The target is a four helix bundle protein from the PVC group.

Target sequence: MDLAQLVYQLTNTFPVDERFTLTSQLRRCATSIPSNIAEGQGRYSQPDFKRFLSIAHGSVRELETQILLAERLGYLEDQAVKQSLDLAAEAGRLIRGLANSIKTA

Starting binder sequence: SEKIKKYLKKFLELAEEGINPDEVGDQFSDEEKSDITSDPEFTKEFVDKLLDAAEKVNSSKEYHKYLSAYLYFTILILERIIERLKNQ

Co-folded model of the target and the binder:
């Protein structure tokens, strides 16, 4: 058992660093998508949008990693892990599908 | 604002009910989807308020509910973008 794991076990109710890490990943993912909605007018650079989606996809993968870490450390129960991983997988599929649909073909 | 409180409550209810990811759009009317997706300042403020609330909760179970609500919101946004691109 490493020190970080022990600290989390002793402070089990409210792991401040873990919450800030997950929150930071969520903010990054969410802000990557809203600029396309902000255009509202349906026009933006396709390379910029595609790059945005690539960054958002990476954030979703990193979020999945953090969810699994939270499970290992005892912060999330099995049902909660399943729910959030299913949602993250769907978001990832939508991001990938959207990125593929932007191609010039 | 009152609109943010309204939709925050609705997304948290989806998280509590365990709505399937592919049924997210079915939970919202076209008017609600337009409300949520037509204003970039609403999107930014909504996410900020949701994550601020998530940071204040005292249990992993409650934090997970906010995490799930965030993911539901993200899915709805993505579905609307995809719908707009198909209609162009």
């Amino acid at each position: 058992m490493d020190l970080a794991q022990l600290v989390y076990q002793l402070t089990n109710t409210f792991p401040v660093d873990e919450r800030f890490t997950l929150t930071s990943q969520l903010r990054r993912c969410a802000t990557s998508i809203p600029s396309n909605i902000a255009e509202g007018q349906g026009r933006y650079s396709q390379p910029d949008f595609k790059r945005f989606l690539s960054i958002a996809h990476g954030s979703v993968r990193e979020l999945e990693t953090q969810i699994l870490l939270a499970e290992r450390l005892g912060y999330l129960e099995d049902q909660a892990v399943k729910q959030s991983l299913d949602l993250a997988a769907e978001a990832g599929r939508l991001i990938r599908g959207l990125a593929n649909s932007i191609k010039t073909a | 604002s009152e609109k943010i409180k309204k939709y925050l409550k609705k997304f948290l209810e989806l998280a509590e009910e365990g709505i399937n990811p592919d049924e997210v759009g079915d939970q919202f009317s076209d008017e609600e989807k337009s409300d949520i997706t037509s204003d970039p300042e609403f999107t930014k403020e909504f996410v900020d308020k949701l994550l601020d609330a998530a940071e204040k909760v005292n249990s992993s179970k409650e934090y997970h509910k906010y995490l799930s609500a965030y993911l539901y919101f993200t899915i709805l946004i993505l579905e609307r973008i995809i719908e707009r691109l198909k209609n162009q």

Every structure and outcome here comes from computational prediction, and nothing has been measured in an experiment.

## Variant 1: Y70M

Q: Y70, in the binder's fifth helix, rests on the target's L26 and A30 and hydrogen-bonds to the L26 backbone. How does Y70M change predicted affinity?

A: Predicted affinity holds about steady. M70 lies against the target's A30, T31 and P34, so new packing may offset the lost hydrogen bond. The starting design remains the reference, the best so far.

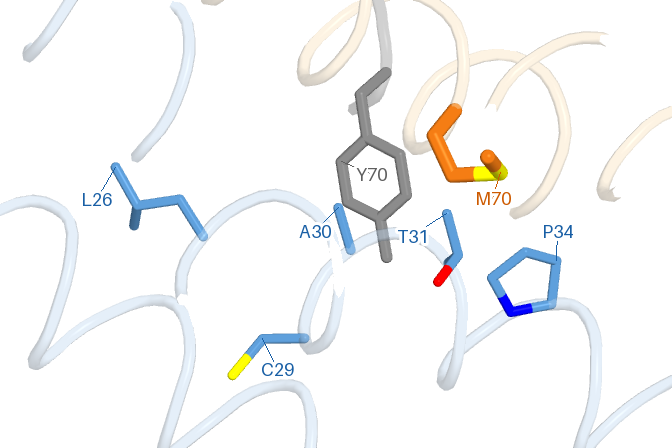
Y70M near the target's L26, A30, T31 and P34, with the old side chain gray, the new one orange and target residues blue. In every panel, a dashed line is a polar contact in that particular model; the discussion ignores those that don't recur across predictions.

## Variant 2: L71R

Q: The binder's neighboring L71 sits against the target's L63 and L87. Does L71R make a better binder?

A: No, a far worse one in the prediction, with no reliable pose. A long, charged arginine is probably hard to accommodate between hydrophobic leucines.

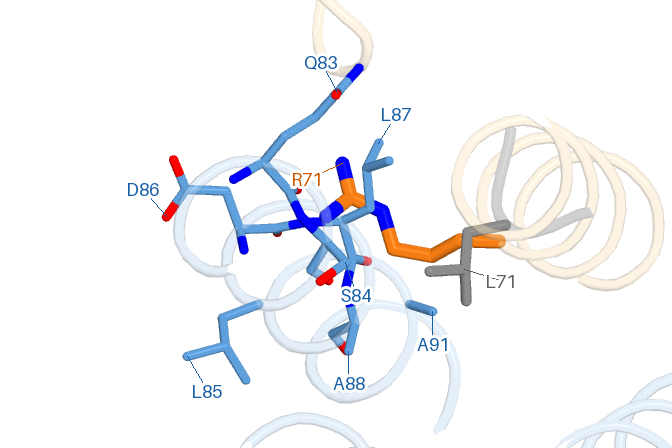
L71R laid onto the reference pose, near the target's S84, L87 and A88.

## Variant 3: S68A

Q: S68, also in the binder's fifth helix, only grazes the target's Q83 and L87. Does S68A strengthen binding?

A: Yes, predicted binding is stronger, and S68A enters the reference. A68 touches the same residues just as lightly, so the contacts don't explain the gain. Alanine favors helices more than serine does and may steady this one.

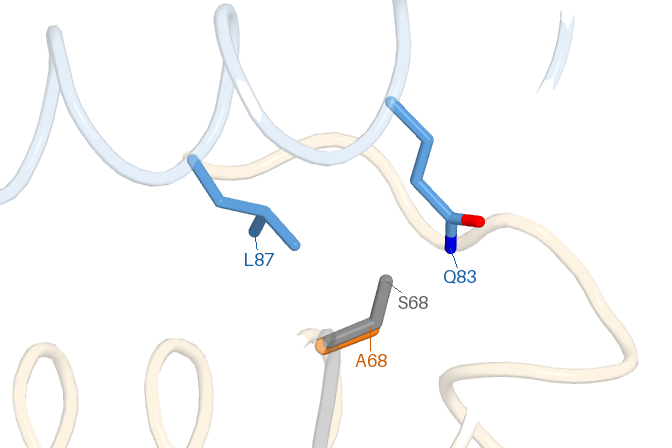
S68A beside the target's Q83 and L87.

## Variant 4: I82Y

Q: Toward the end of that helix, the binder's I82 meets the target's L94 and L98. Does I82Y give better affinity than the reference has?

A: No, poorer predicted affinity. Y82 keeps L98 but loses L94, suggesting that a compact, branched side chain spans these leucines better than a flat ring.

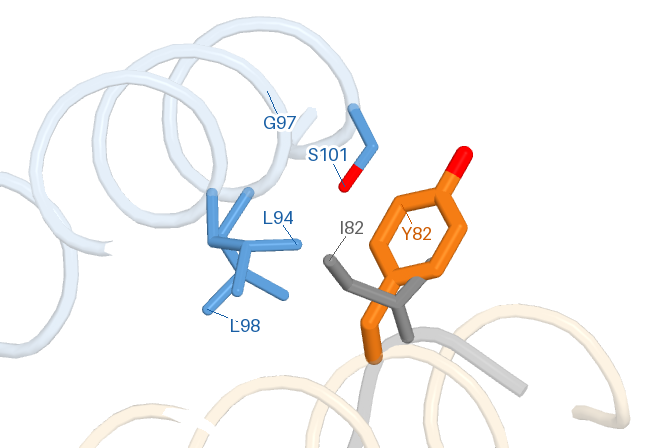
I82Y with the target's L94, L98 and S101.

## Variant 5: P40M

Q: P40, in the binder's fourth helix, touches the target's A38. Does the P40M variant gain or lose affinity?

A: It loses a great deal of predicted affinity, and its placement on the target becomes uncertain. Proline's rigid ring may help shape the helix, or methionine may be too long for this spot.

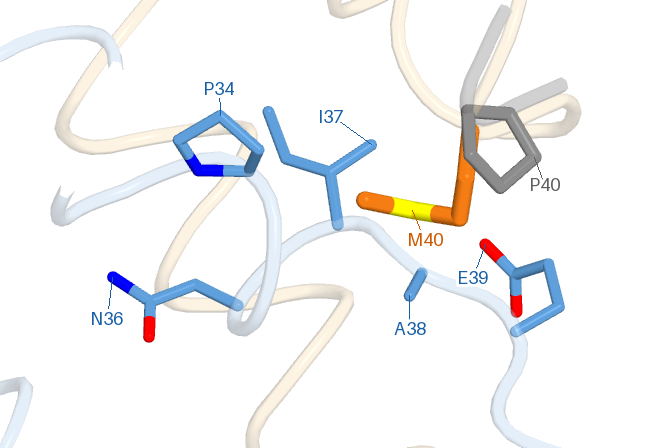
P40M laid onto the reference pose, near the target's I37, A38 and E39.

## Variant 6: L78Q

Q: The binder's L78, in the fifth helix, nestles among the target's A91, L94 and I95. What does L78Q do to predicted affinity?

A: Predicted affinity falls sharply, and no dependable pose emerges. Glutamine is close to leucine in size, but its polar amide would probably find few hydrogen-bond partners in this greasy patch.

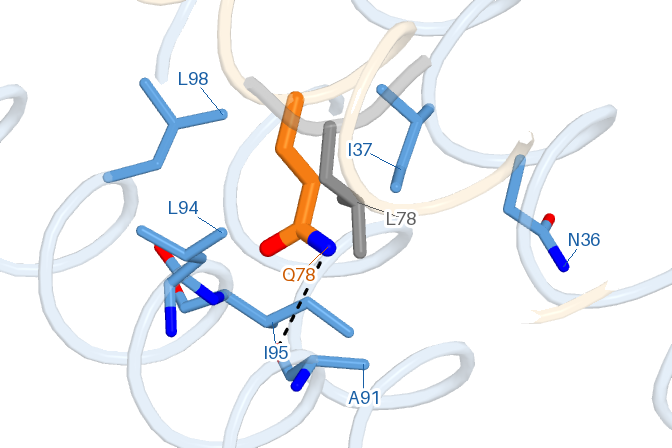
L78Q among the target's I37, A91, L94 and I95.

## Variant 7: L67Y

Q: Earlier in the same helix, the binder's L67 contacts the target's L26, I67 and S84. Does L67Y improve the binder?

A: No, it is predicted to be worse. Y67 lies against the target's L22, L63 and I67, while the binder's Y63 loses its hydrogen bond to the target's T23 backbone. The larger ring may unsettle its neighbors.

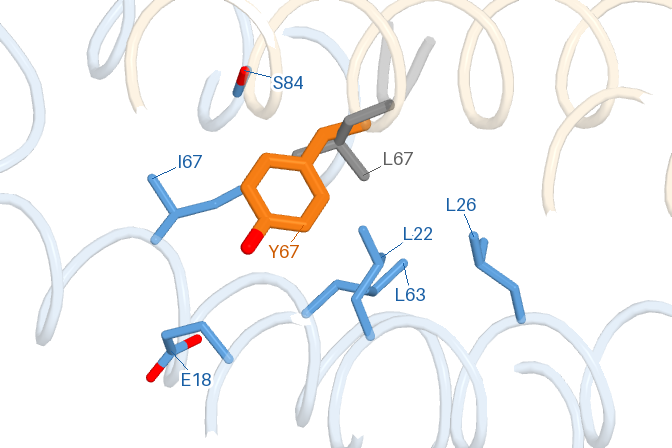
L67Y with the target's L22, L26, L63, I67 and S84.

## Variant 8: Y70M

Q: In the reference carrying S68A, the binder's Y70 rests on the target's A30 and hydrogen-bonds to its backbone. Does Y70M strengthen binding here?

A: Yes, it strengthens predicted binding, and the reference becomes S68A+Y70M. M70 again covers the target's A30, T31 and P34, and the binder's V47 and L51 now reach T31 too. Flexible methionine may follow this surface more closely. Its partners are the same as in variant 1, however, so the benefit seems to depend on the surrounding design.

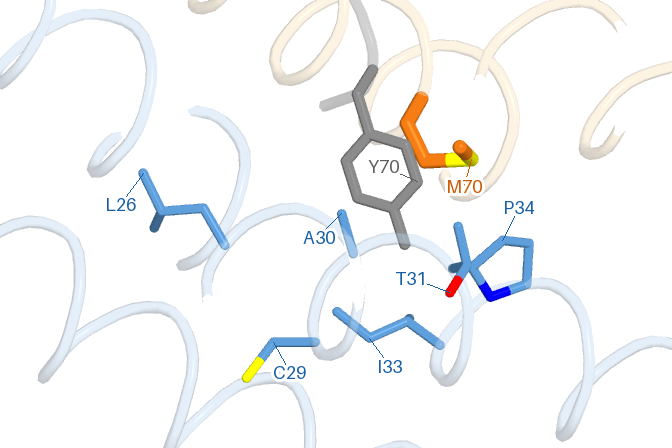
Y70M beside the target's A30, T31 and P34.

## Variant 9: T74M

Q: One helical turn along, the binder's T74 touches the target's I33. Does T74M have better affinity than the reference?

A: No, its predicted affinity is poorer. M74 adds the target's A30, and the binder's D48 and D52 gain salt bridges to the target's R27. But the binder's T43 loses the target's A38, and V47 and L51 lose T31. The extra bulk may nudge the fourth helix out of place.

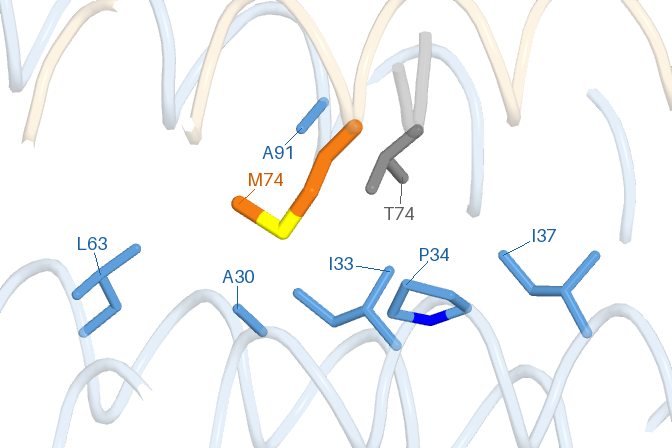
T74M near the target's A30, I33 and P34.

## Variant 10: R84Q

Q: R84, late in the binder's fifth helix, just brushes the target's Q41. Does R84Q gain or lose affinity?

A: It loses predicted affinity. Q84 forms a hydrogen bond to Q41, but the binder's S60 and H64 lose theirs to the target's Y75 backbone and Q83. A new bond at the edge may not pay for shifts elsewhere.

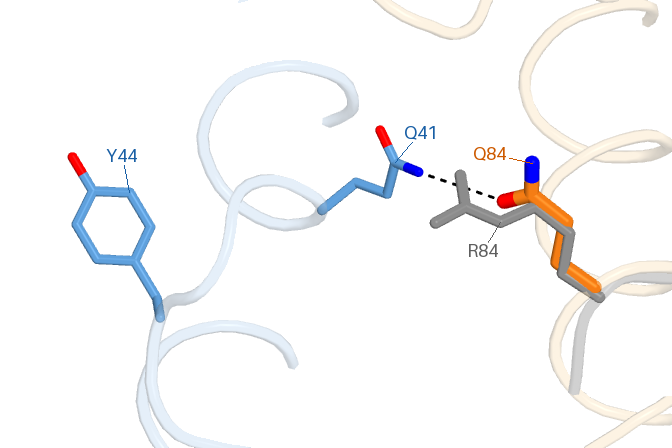
R84Q with the target's Q41 and Y44.

## Variant 11: R84N

Q: The binder's R84 still only skims the target's Q41. How does predicted affinity respond to R84N?

A: It holds about steady, and the reference keeps R84. N84 makes no lasting contact with the target, so neither a positive charge nor contact with Q41 seems essential here.

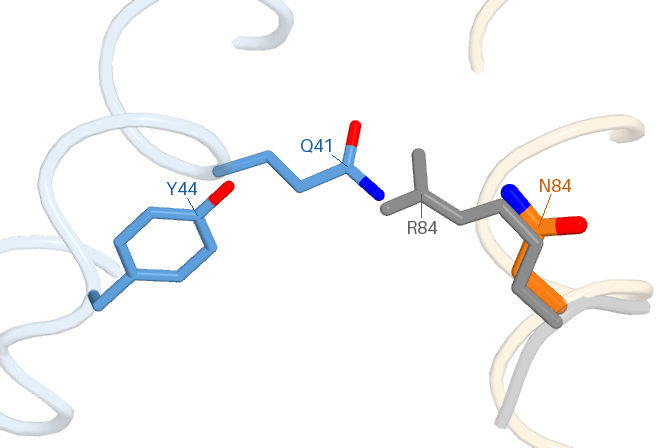
R84N near the target's Q41 and Y44.

## Variant 12: I75T

Q: Midway along the fifth helix, the binder's I75 fits against the target's L87, E90, A91 and L94. Does I75T make a better binder?

A: No, the prediction is far worse. T75 loses A91 and barely reaches the others. Threonine keeps isoleucine's branching but is smaller and more polar, probably leaving this largely hydrophobic site underfilled.

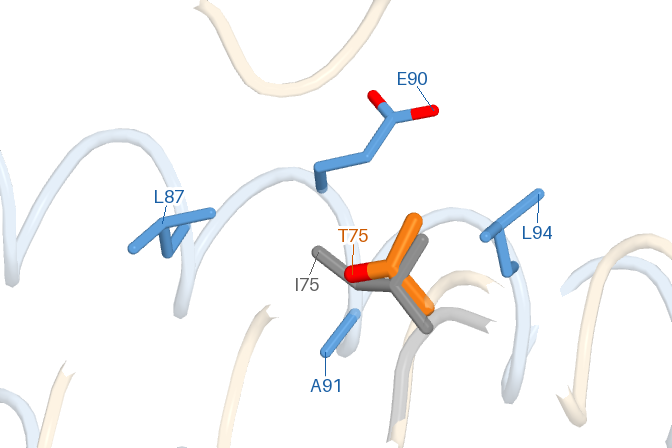
I75T against the target's L87, E90, A91 and L94.

## Variant 13: Y72F

Q: A turn earlier, the binder's Y72 leans on the target's L87. Does Y72F strengthen binding?

A: No, predicted binding gets much weaker. F72 still leans on L87, and the contacts offer no explanation. The missing hydroxyl may matter to the binder's own structure.

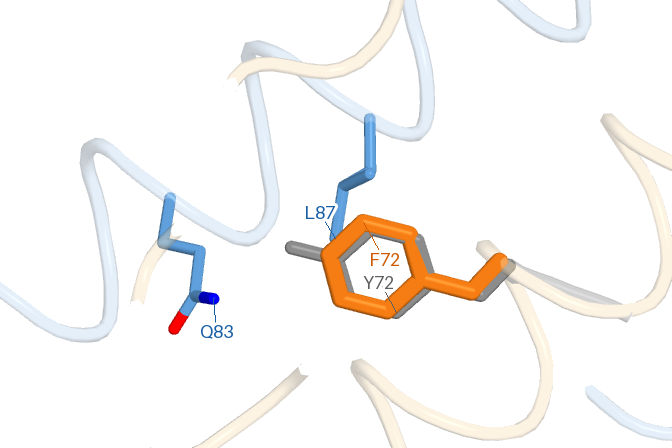
Y72F beside the target's Q83 and L87.

## Variant 14: L51D

Q: In the fourth helix, the binder's L51 lies against the target's R27 and T31. Does L51D give better affinity than the reference has?

A: Yes, far better predicted affinity, and the reference becomes L51D+S68A+Y70M. D51 keeps T31 and forms a salt bridge with R27. Along the same helix, the binder's P40 gains contact with the target's A38 and Q41, and K44 with A38. Pairing with arginine's positive charge probably helps seat the whole helix.

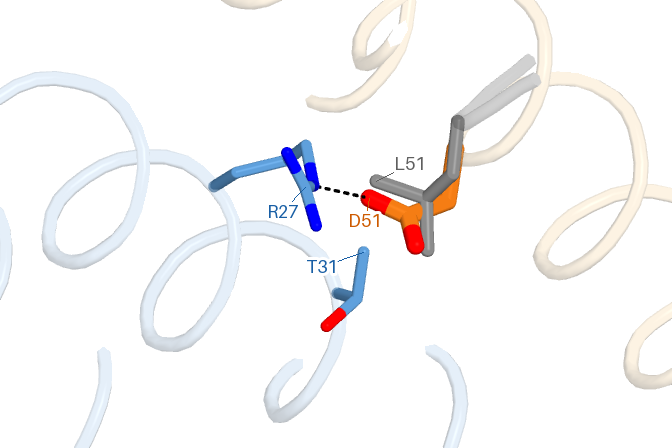
L51D with the target's R27 and T31.

## Variant 15: I77L

Q: The binder's I77, in the fifth helix, touches the target's P34. Does the I77L variant gain or lose affinity?

A: Neither; predicted affinity is about unchanged, and I77 stays. L77 touches the target's I37 instead, apparently trading one hydrophobic contact for a comparable one.

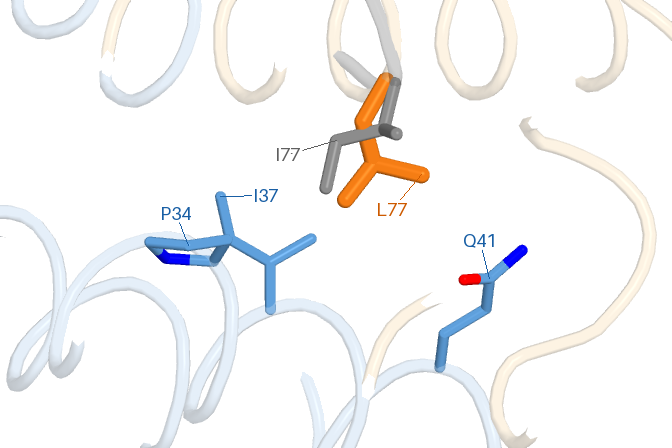
I77L near the target's P34, I37 and Q41.

## Variant 16: F73Y

Q: A turn earlier, the binder's F73 also rests on the target's P34. What happens to predicted affinity with F73Y?

A: It stays about level, and the mutation is not kept. Y73 has no persistent contact with the target, which suggests that this ring's touch on P34 contributes little.

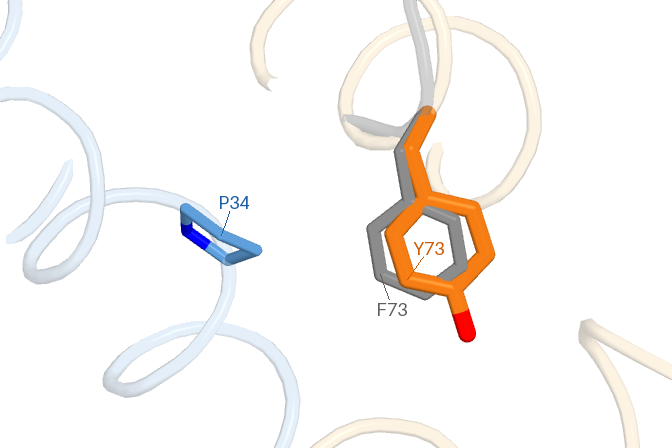
F73Y beside the target's P34.

## Variant 17: D51S

Q: The binder's D51 pairs with the target's R27 and touches T31. Does D51S improve the binder?

A: No, it is predicted to be worse. S51 touches R27 without a salt bridge, and the binder's P40 and K44 lose their packing on the target's A38. Since leucine and serine both trail aspartate, the negative charge probably matters more than small size alone.

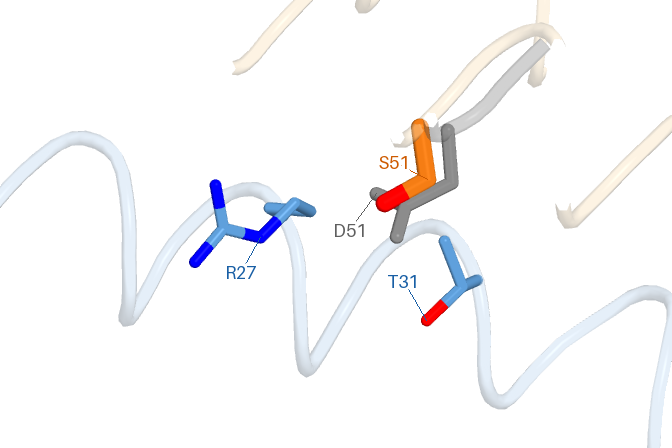
D51S with the target's R27 and T31.

## Variant 18: L67Y

Q: With D51 in the reference, the binder's L67 sits against the target's L63 and I67. Does L67Y strengthen binding now?

A: No, predicted binding gets weaker. Y67 meets the target's L26 and I67 and hydrogen-bonds to S84, but the binder's K44 loses the target's A38 and E39, and N58 loses F20. In both settings, fitting the ring seems to cost contacts elsewhere.

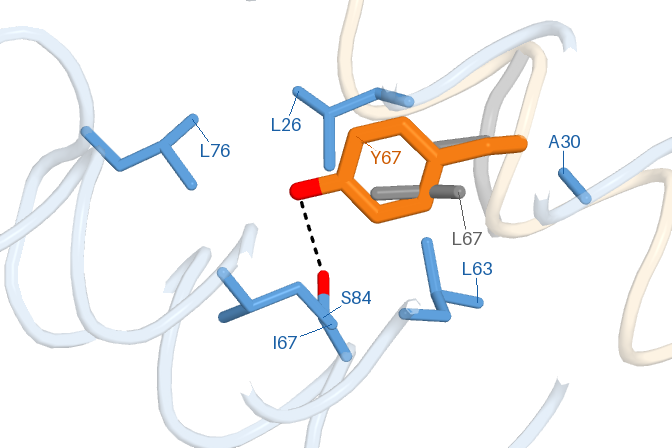
L67Y among the target's L26, L63, I67 and S84.

## Variant 19: I75H

Q: The binder's I75 still contacts the target's L87, E90, A91 and L94. Does I75H have better affinity than the reference?

A: No, poorer predicted affinity. H75 keeps E90 and L94 but loses L87 and A91, and the binder's D22 ends up near the target's like-charged E90. As with threonine, a more polar side chain seems a poor match for this patch.

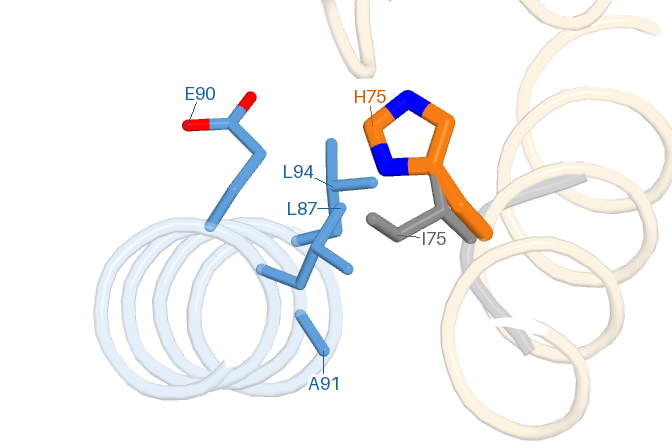
I75H against the target's L87, E90, A91 and L94.

## The design and the target

The best design is L51D+S68A+Y70M, predicted to bind far better than the starting one, with a confidently modelled interface.

Final binder sequence: SEKIKKYLKKFLELAEEGINPDEVGDQFSDEEKSDITSDPEFTKEFVDKLDDAAEKVNSSKEYHKYLAAMLYFTILILERIIERLKNQ

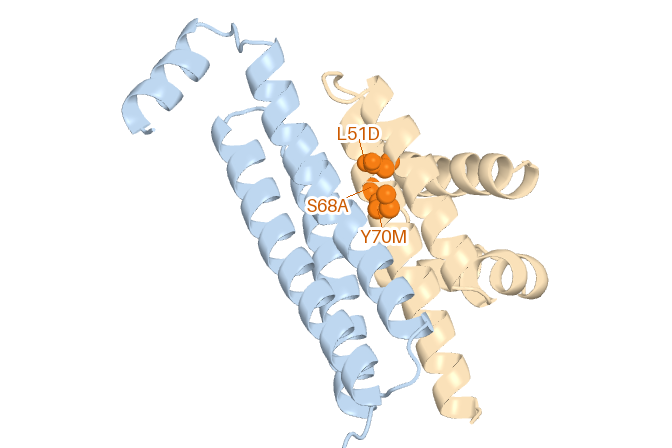
The final complex, with the target pale blue, the binder pale orange and the side chains changed from the start as orange spheres.

The predictions favor a hydrophobic stripe along the binder's fifth helix. L67 and L71 cover the target's L63, I67 and L87, while I75, L78 and I82 continue across A91, L94, I95 and L98. Leucine and isoleucine suit these sites: tyrosine at 67 or 82 lowers predicted affinity, as does each polar or charged replacement tried at 71, 75 and 78.

On the fourth helix, the predictions favor aspartate at binder position 51, facing the target's R27, and proline over methionine at 40. In the fifth helix, they favor alanine at 68 and, with that in place, methionine at 70 across the target's A30, T31 and P34. They also favor keeping the small T74 and the hydroxyl of Y72.

Binder positions 73 and 77 tolerate the conservative swaps tried, and 84 accepts asparagine but not glutamine. Throughout, the predictions favor side chains that fit without disturbing their neighbors, since an added hydrogen bond or extra packing can come with a net loss.